Engineer: The surface this binder covers is an exposed strand edge and a neighbouring hydrophobic patch on an archaeal threonyl-tRNA synthetase editing protein.

The target sequence is: MKLLMFHAKEFWYKPHAGLGDAAESDKITDAIVAFIHVEESDKDRVEEIVGKSAGNIQWLAKKNNTDKVVLHSFAHLSSSKAEPETADRIIQKIGEKLKKNLTAQTVPFGRFYEFSIHVFGQSLAKVFKDI

The starting minibinder, 65 residues long, is: SDDEFRRYLRAFLRSLLEQAEAGRSGARVEMISPNSFRITKGPNGPNPGRFRAFLETVLEALKRR

Predicted starting complex, target first:
Amino acid sequence: MKLLMFHAKEFWYKPHAGLGDAAESDKITDAIVAFIHVEESDKDRVEEIVGKSAGNIQWLAKKNNTDKVVLHSFAHLSSSKAEPETADRIIQKIGEKLKKNLTAQTVPFGRFYEFSIHVFGQSLAKVFKDI
Amino acid sequence: SDDEFRRYLRAFLRSLLEQAEAGRSGARVEMISPNSFRITKGPNGPNPGRFRAFLETVLEALKRR
């Protein structure tokens, strides 16, 4: 699994070209945004992947003094990718684990989303993890 | 590490560029300050050539951290 994480001053997302429900849009300020690439082999170690991913995201949220998290599936960080249904299930499990202590949401699956991310300048606003 | 971050930020931006070159979406990167930037994926991005130039600018700025 590849985690490309940002501390965002602002993040918004909406369905591409208005092709979705307006309720599927949001704008969040002062949040950790995690772009998550679920790889094919991650299906064989789900509990480990979910635990380590949630732990890294929680750590970064604490370091940046925020309780807000946005998860976004982004299967373009390596040549190995899980099936969409497997990636969705793993990311949902990560989200449920995070919601125990943080305000977490996931950008919905199954369509293209438009987004904008304004990344803070601090070094801890930009973190990569290979899990 | 900072090297891994830059490698995968390049992969992230390259994916947005490829989608823009295919005509599937627009993409935009703007520098707010030396270490702060905005990335936008949507129908209203600049042409791929301008995005490519911004990609190299962002990656170069991050080397100096």
């Amino acid at each position: 699994m590849k985690l490309l994480m940002f501390h965002a001053k602002e993040f918004w997302y909406k369905p591409h070209a208005g092709l979705g429900d307006a309720a599927e849009s949001d704008k969040i300020t002062d949040a950790i945004v995690a772009f998550i690439h679920v790889e094919e082999s991650d299906k064989d170690r789900v509990e480990e992947i979910v635990g380590k991913s949630a732990g890294n995201i929680q750590w970064l949220a604490k370091k940046n003094n925020t309780d807000k998290v946005v998860l976004h599936s982004f299967a373009h960080l390596s040549s190995s990718k899980a099936e969409p249904e497997t990636a969705d299930r793993i990311i949902q499990k990560i989200g449920e684990k995070l919601k125990k202590n943080l305000t977490a949401q996931t950008v919905p699956f199954g369509r293209f989303y438009e987004f904008s991310i304004h990344v803070f300048g601090q070094s801890l606003a930009k973190v990569f993890k290979d899990i | 590490s900072d090297d891994e971050f830059r490698r995968y930020l390049r992969a992230f931006l390259r994916s947005l560029l490829e989608q823009a070159e295919a005509g599937r979406s627009g993409a935009r990167v703007e520098m707010i300050s030396p270490n702060s930037f905005r990335i936008t994926k949507g129908p209203n991005g600049p042409n791929p050539g301008r995005f490519r130039a911004f990609l190299e600018t962002v990656l170069e700025a991050l080397k100096r951290r």

How do they fit together?

Analyst: The binder's first helix lies on the patch, and its second strand pairs with target residues Phe115 to Val119. All structures and effects on binding here are computed, not measured. Each step changes the best binder so far, the template.

Engineer: Take Tyr8His + Ser36Asn + Phe37Thr. Helical Tyr8 touches target Lys2, Leu77 and Phe128. In the strand, Ser36 hydrogen-bonds to target His118 and Val119, while Phe37 meets target Phe6, Val119 and Lys126.

Analyst: That ranks far worse, with no reliable placement on the target. Losing aromatic packing may contribute, but the changes can't be separated.

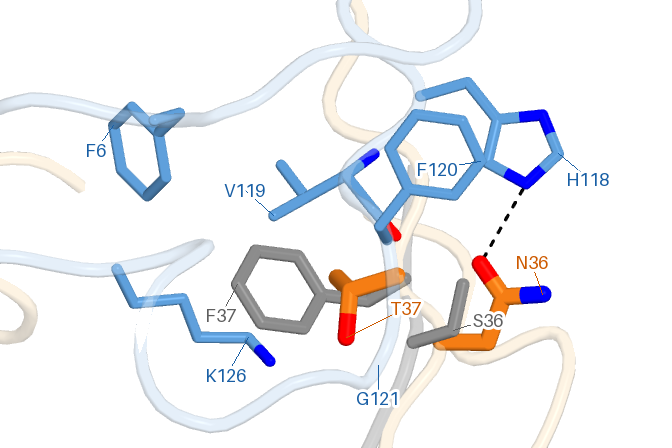
Phe37Thr + Ser36Asn near target Phe6, His118 and Val119, with old side chains gray, new ones orange and target residues blue. Each close-up shows one of several predicted models, with close polar atoms joined by dashes; the text counts only contacts that most of the models share.

Engineer: What about Phe37Met + Gly42Thr? Gly42, ending the strand, only grazes target Glu114.

Analyst: The pair scores far below the template. Met37 keeps its backbone bond to target Val119 but loses target Phe6 and Lys126, while Thr42 adds little. Either lost packing or replacing a flexible glycine could be responsible.

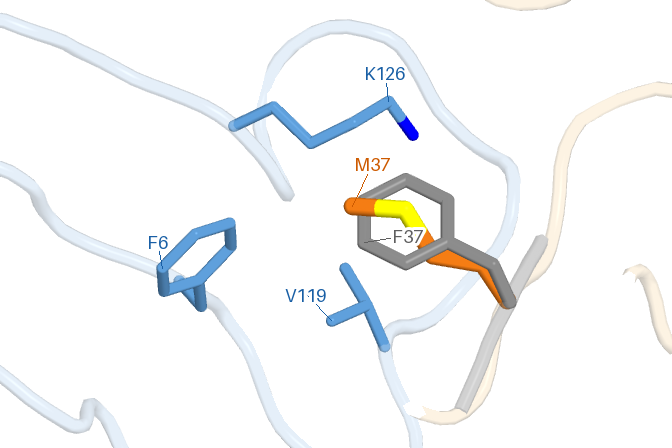
Phe37Met beside target Phe6, Val119 and Lys126.

Engineer: And Ser36Tyr + Lys41Pro? Lys41 rests against target Phe115, and their backbones hydrogen-bond.

Analyst: It comes out far behind in the prediction, without a dependable pose. Proline lacks a backbone NH and fits strands poorly, so it may disrupt pairing; tyrosine could also crowd position 36.

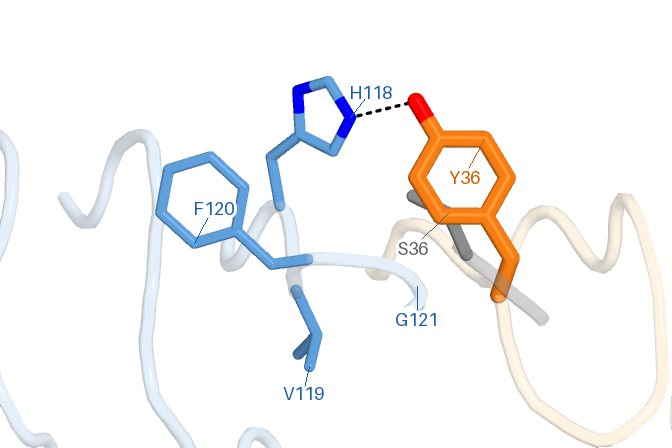
Ser36Tyr near target His118, Val119 and Gly121.

Engineer: Suppose we take Phe12Lys + Lys41Leu. Phe12 reaches from the helix to target Leu4, Phe35, Phe74 and Phe115.

Analyst: This is expected to hurt greatly, and the binding geometry is uncertain. Burying a charge among those hydrophobic residues is a likely cost, though it isn't isolated.

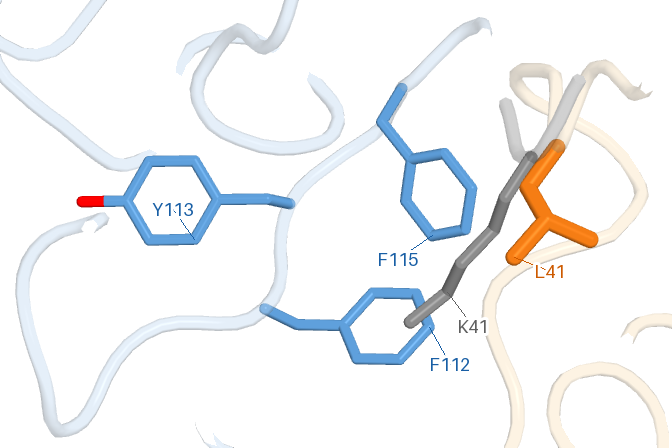
Lys41Leu beside target Phe112, Tyr113 and Phe115.

Engineer: How does Tyr8Phe + Phe12Ile + Ile32Asp fare? Ile32, in the first strand, leans on target His118.

Analyst: It ranks far worse, and no convincing complex emerges. Isoleucine may underfill the ring's space, and aspartate puts a charge where a nonpolar contact was.

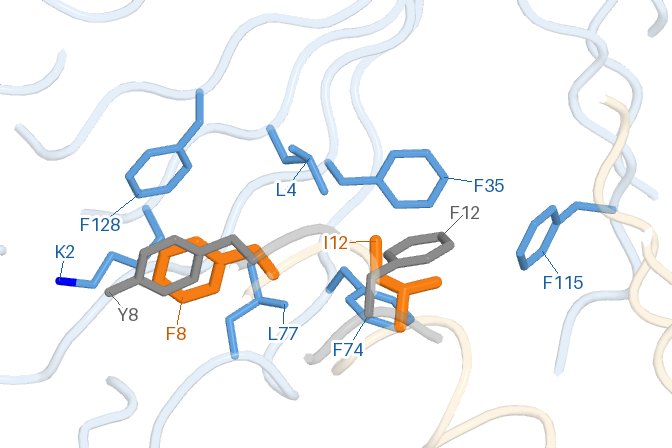
Phe12Ile + Tyr8Phe amid target Leu4, Phe35, Phe74 and Phe128.

Engineer: Consider Ser36Asn + Phe37Thr + Thr40Leu. Strand residue Thr40 hydrogen-bonds to target Ser116.

Analyst: The design scores far below the template and can't be placed reliably. The two changes shared with the first step are suspects, but leucine also removes a hydrogen-bonding hydroxyl.

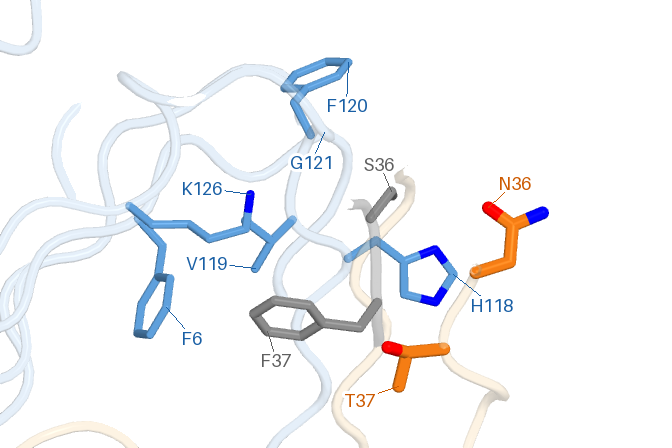
Phe37Thr + Ser36Asn near target Phe6, Val119 and Lys126.

Engineer: What of Ala11Thr + Asn35Tyr + Phe37Val? Helical Ala11 touches target Leu77; loop residue Asn35 meets target Gly121 and Lys126.

Analyst: It ranks about the same, so the template stays. Thr11 keeps its contact, Tyr35 makes a backbone bond with target Gly121, and Val37 retains strand pairing without the ring's packing. Ser36 and Arg38 each lose a hydrogen bond. Valine's preference for strands may help explain why the ring is dispensable here.

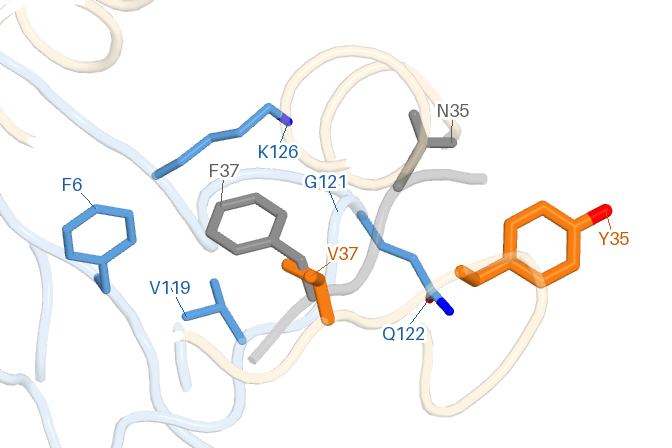
Phe37Val + Asn35Tyr beside target Val119, Gly121 and Lys126.

Engineer: And Tyr8Lys + Pro43Val + Arg65Trp? Loop residue Pro43 lies against target Glu114, and terminal Arg65 brushes target Ser123.

Analyst: The prediction puts it far behind. Lys8 hydrogen-bonds to target Leu77's backbone, and Trp65 reaches target Lys126, which binder Leu62 loses. Packing thins at positions 8 and 43, perhaps outweighing the gains.

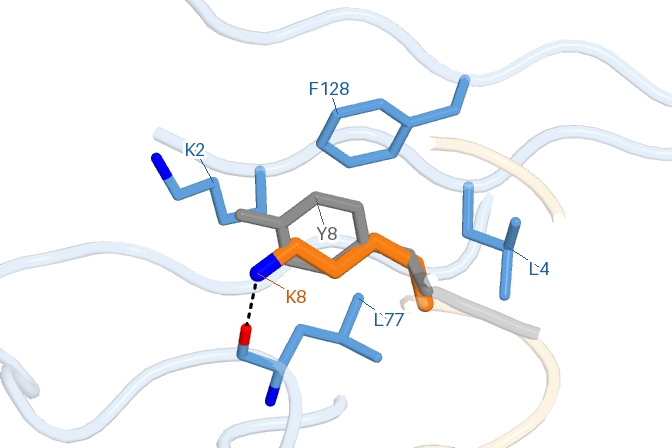
Tyr8Lys among target Lys2, Leu77 and Phe128.

Engineer: Take Glu4Thr + Phe5Gln, in the helix. Glu4 touches target Phe128 near the like-charged target Asp130. Phe5 contacts target Leu4, Phe6 and Lys126 through Phe128.

Analyst: Together they are expected to hurt. Both new residues touch only target Phe128. Losing the ring's broad packing probably costs more than relieving repulsion gains.

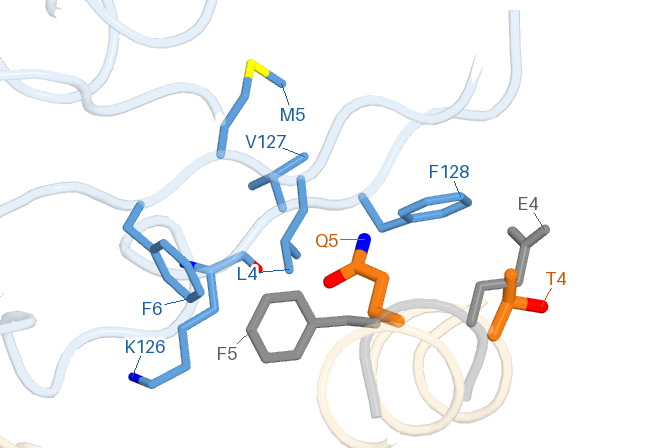
Phe5Gln + Glu4Thr near target Leu4, Phe6 and Phe128.

Engineer: What happens with Tyr8Trp + Leu9Lys + Arg65His? Helical Leu9 sits against target Phe6.

Analyst: It ranks far worse, leaving the pose unresolved. A lysine facing the hydrophobic patch or an oversized tryptophan could explain that.

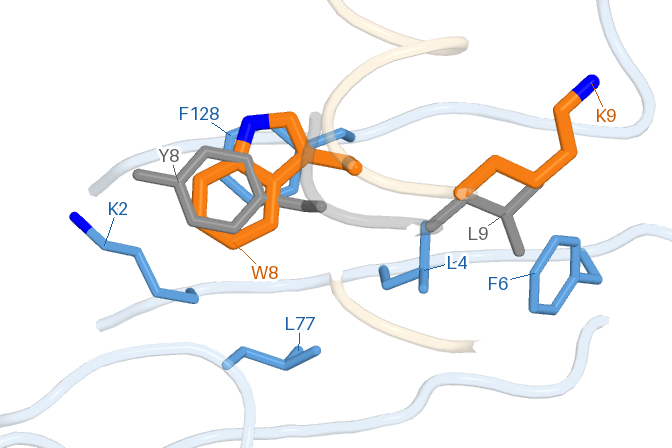
Tyr8Trp + Leu9Lys beside target Phe6, Leu77 and Phe128.

Engineer: And Glu4Val + Ser36Thr, at the positions touching target Phe128 and His118?

Analyst: That scores about level, and the template stands. Val4 still meets target Phe128, while Thr36 trades serine's hydrogen bonds for one to target Gly121's backbone. Removing the charge brings no evident gain in this pairing.

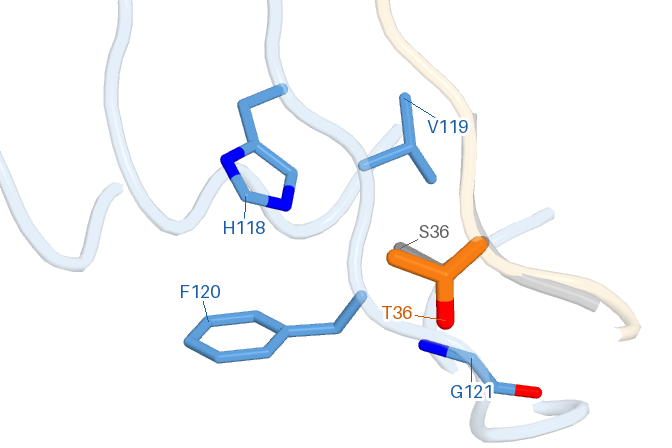
Ser36Thr near target His118, Val119 and Gly121.

Engineer: Consider Arg38Tyr + Ile39Gln + Leu62Gln. Arg38 hydrogen-bonds to target His118, Ile39 pairs and packs with target Ile117, and Leu62, in the second helix, touches target Lys126.

Analyst: These are expected to hurt badly, and no trustworthy pose results. Replacing Arg38 and strand-favoring Ile39 may loosen the middle of the pairing.

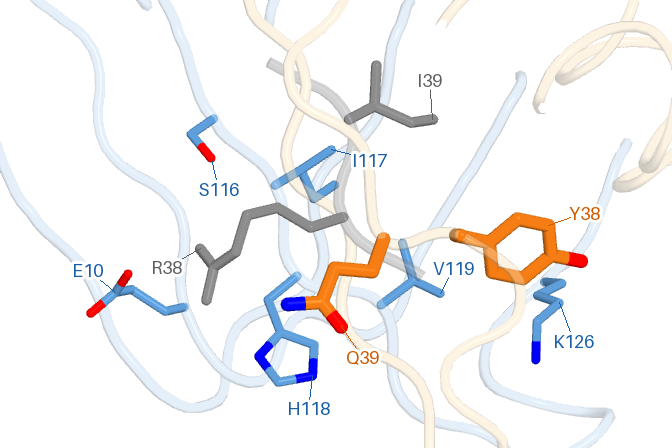
Arg38Tyr + Ile39Gln, laid onto the earlier design's pose, near target Ile117 and His118.

Engineer: How about Leu9Phe + Gln19Asp + Lys41Met? Leu9 and Lys41 touch target Phe6 and Phe115 respectively; helical Gln19 skims target His76.

Analyst: It scores above the template, and all three changes carry forward. Phe9 and Met41 keep those partners, and Asp19 grazes target Phe112. Thr40 gains target Trp12, although Phe12 loses target Phe115 and Phe37 loses target Phe6. A larger ring and an uncharged chain may suit their aromatic neighbours, but no single change earns the credit.

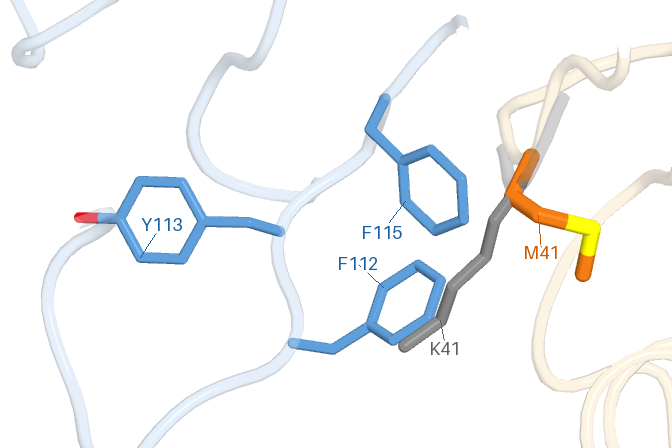
Lys41Met beside target Phe112, Tyr113 and Phe115.

Engineer: From there, take Tyr8Met + Ser15Glu + Met41Phe. Helical Ser15 lies against target Phe74 and His76.

Analyst: That comes out behind in the prediction. Glu15 hydrogen-bonds to target His76 and Phe41 reaches target Phe112, but Met8 loses target Lys2 and Leu77, and Ala11 also loses the latter. Added contacts don't guarantee a better design.

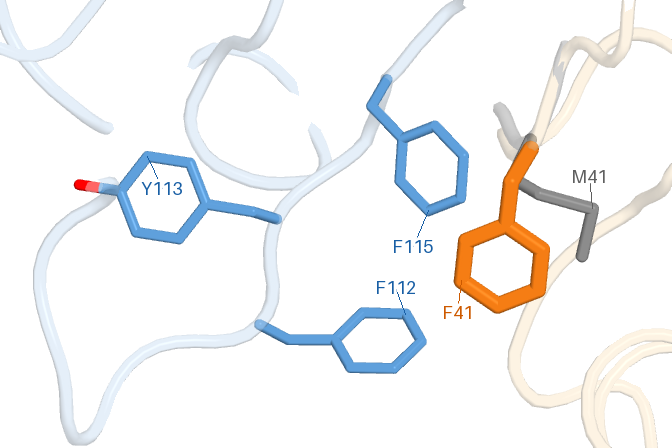
Met41Phe near target Phe112 and Phe115.

Engineer: And Pro43Lys + Phe54Gln? Pro43 touches target Glu114; Phe54, in the second helix, has no lasting target contact.

Analyst: This ranks better and becomes the template. Lys43 lies against target Ala17, and binder Phe12, Phe37 and Ile39 regain packing with target Phe115, Phe6 and Ile117 respectively. A freer loop may let the interface settle, though Gln54 could act indirectly.

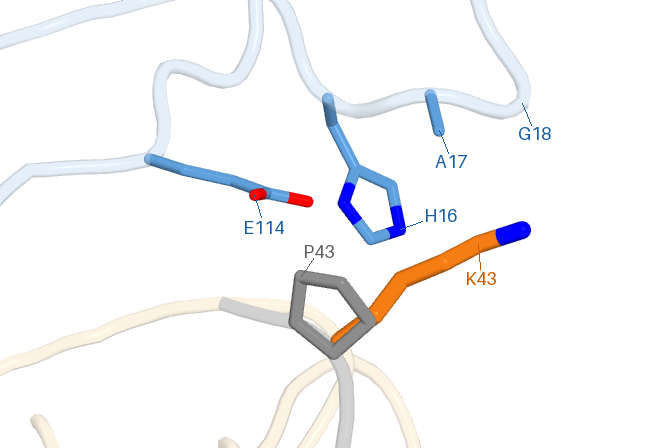
Pro43Lys beside target His16, Ala17 and Glu114.

Engineer: What about Arg24His + Phe37Tyr + Lys43Tyr? Loop residue Arg24 brushes target His16 and Phe112.

Analyst: It scores far below the new template. Tyr37 keeps its backbone bond but loses packing with target Phe6 and Val119, and Tyr43 finds no steady partner. The added hydroxyl at 37 may suit that nonpolar spot poorly.

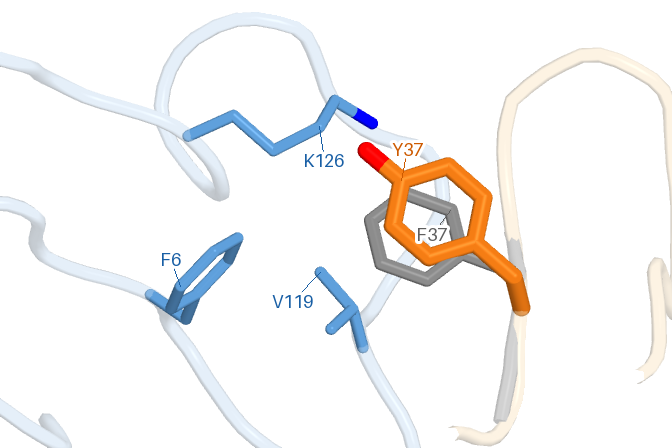
Phe37Tyr among target Phe6, Val119 and Lys126.

Engineer: Suppose Phe5Met + Asp19Ala, replacing the broadly packed ring and the slight contact with target Phe112.

Analyst: The pair is expected to hurt severely. Met5 loses target Leu4 and Phe6, and Ala19 has no steady contact. As with glutamine, the likely problem at 5 is that a flexible chain can't cover the ring's footprint.

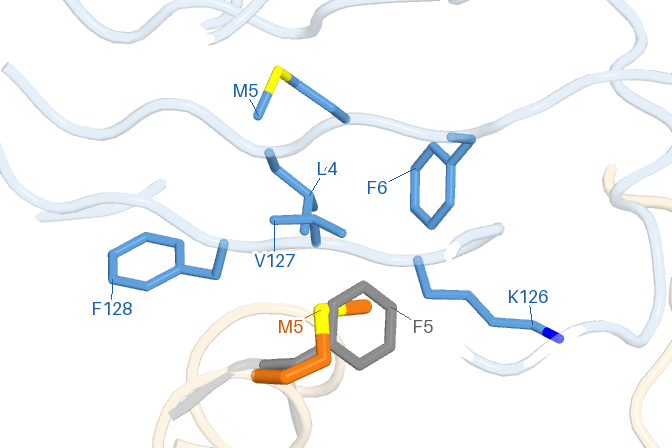
Phe5Met near target Leu4, Phe6 and Phe128.

Engineer: And Tyr8Ala + Gly42Ala? Tyr8 still touches target Lys2, Leu77 and Phe128, and Gly42 skims target Glu114.

Analyst: That ranks worse. Ala8 keeps only target Phe128, Ala42 makes glancing contacts, and binder Phe12, Ile39 and Met41 each lose some packing. Either change might shift how the binder sits.

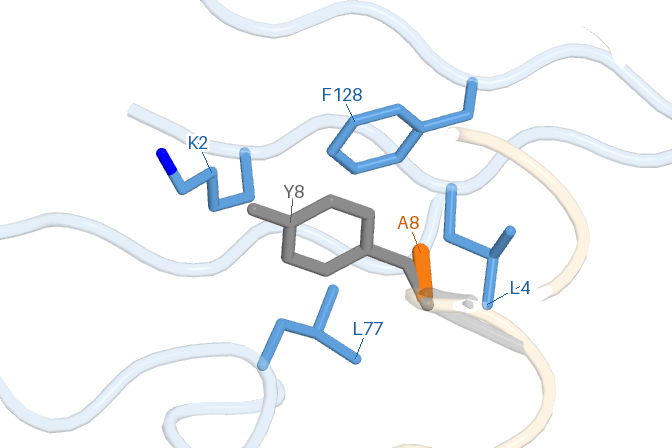
Tyr8Ala beside target Lys2, Leu77 and Phe128.

Engineer: What of Tyr8Gly + Asn35Asp + Met41Gln? Met41 now contacts target Phe112 and Phe115.

Analyst: It comes out about even in the prediction and isn't kept. Asp35 and Gln41 preserve their predecessors' contacts, while Gly8 scarcely reaches the target. The contacts don't explain this tolerance, which cautions against blaming earlier losses on Tyr8 alone.

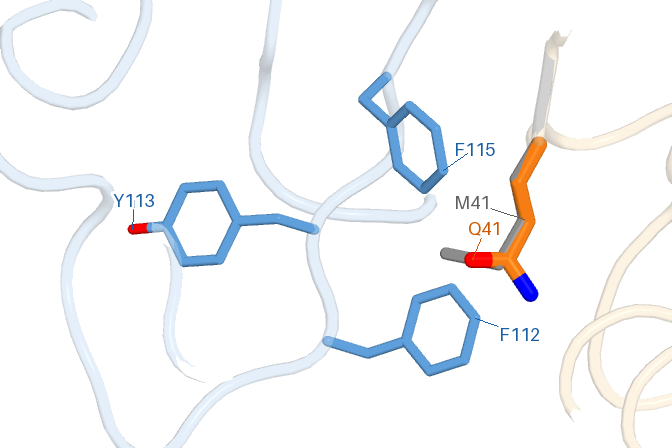
Met41Gln near target Phe112, Tyr113 and Phe115.

Engineer: Which design is best overall?

Analyst: The one carrying Leu9Phe + Gln19Asp + Lys41Met + Pro43Lys + Phe54Gln. It ranks far better than the start, with a confidently predicted interface.

Its sequence is: SDDEFRRYFRAFLRSLLEDAEAGRSGARVEMISPNSFRITMGKNGPNPGRFRAQLETVLEALKRR

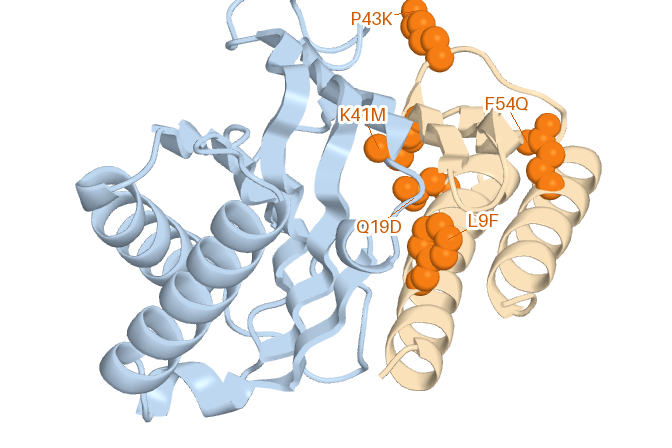
The whole final complex, with the target pale blue, the binder pale orange and side chains that differ from the start as orange spheres.

Engineer: So what does this target want from a binder?

Analyst: The predictions favor a hydrophobic helix face beside a paired strand, though every step combines changes, so individual preferences are inferences. On the helix, they favor aromatic rings at binder positions 5, 9 and 12, with Leu16, covering target Leu4, Phe6, Phe35, Phe74, Phe115 and Phe128. Tyr8 adds packing but can be spared in at least one combination.

On the strand, binder positions 37, 39 and 41 make backbone bonds to target Val119, Ile117 and Phe115. The favored side chains are phenylalanine at 37, with valine tolerated, isoleucine at 39, and a flexible, uncharged methionine or glutamine at 41. Alongside them, small polar residues at 36 and 40 and arginine at 38 supply hydrogen bonds, and lysine at 43 appears to suit the following loop.

The predictions argue against charges at 9 or 12, proline within the strand, flexible replacements for Phe5, and threonine, methionine or tyrosine at 37.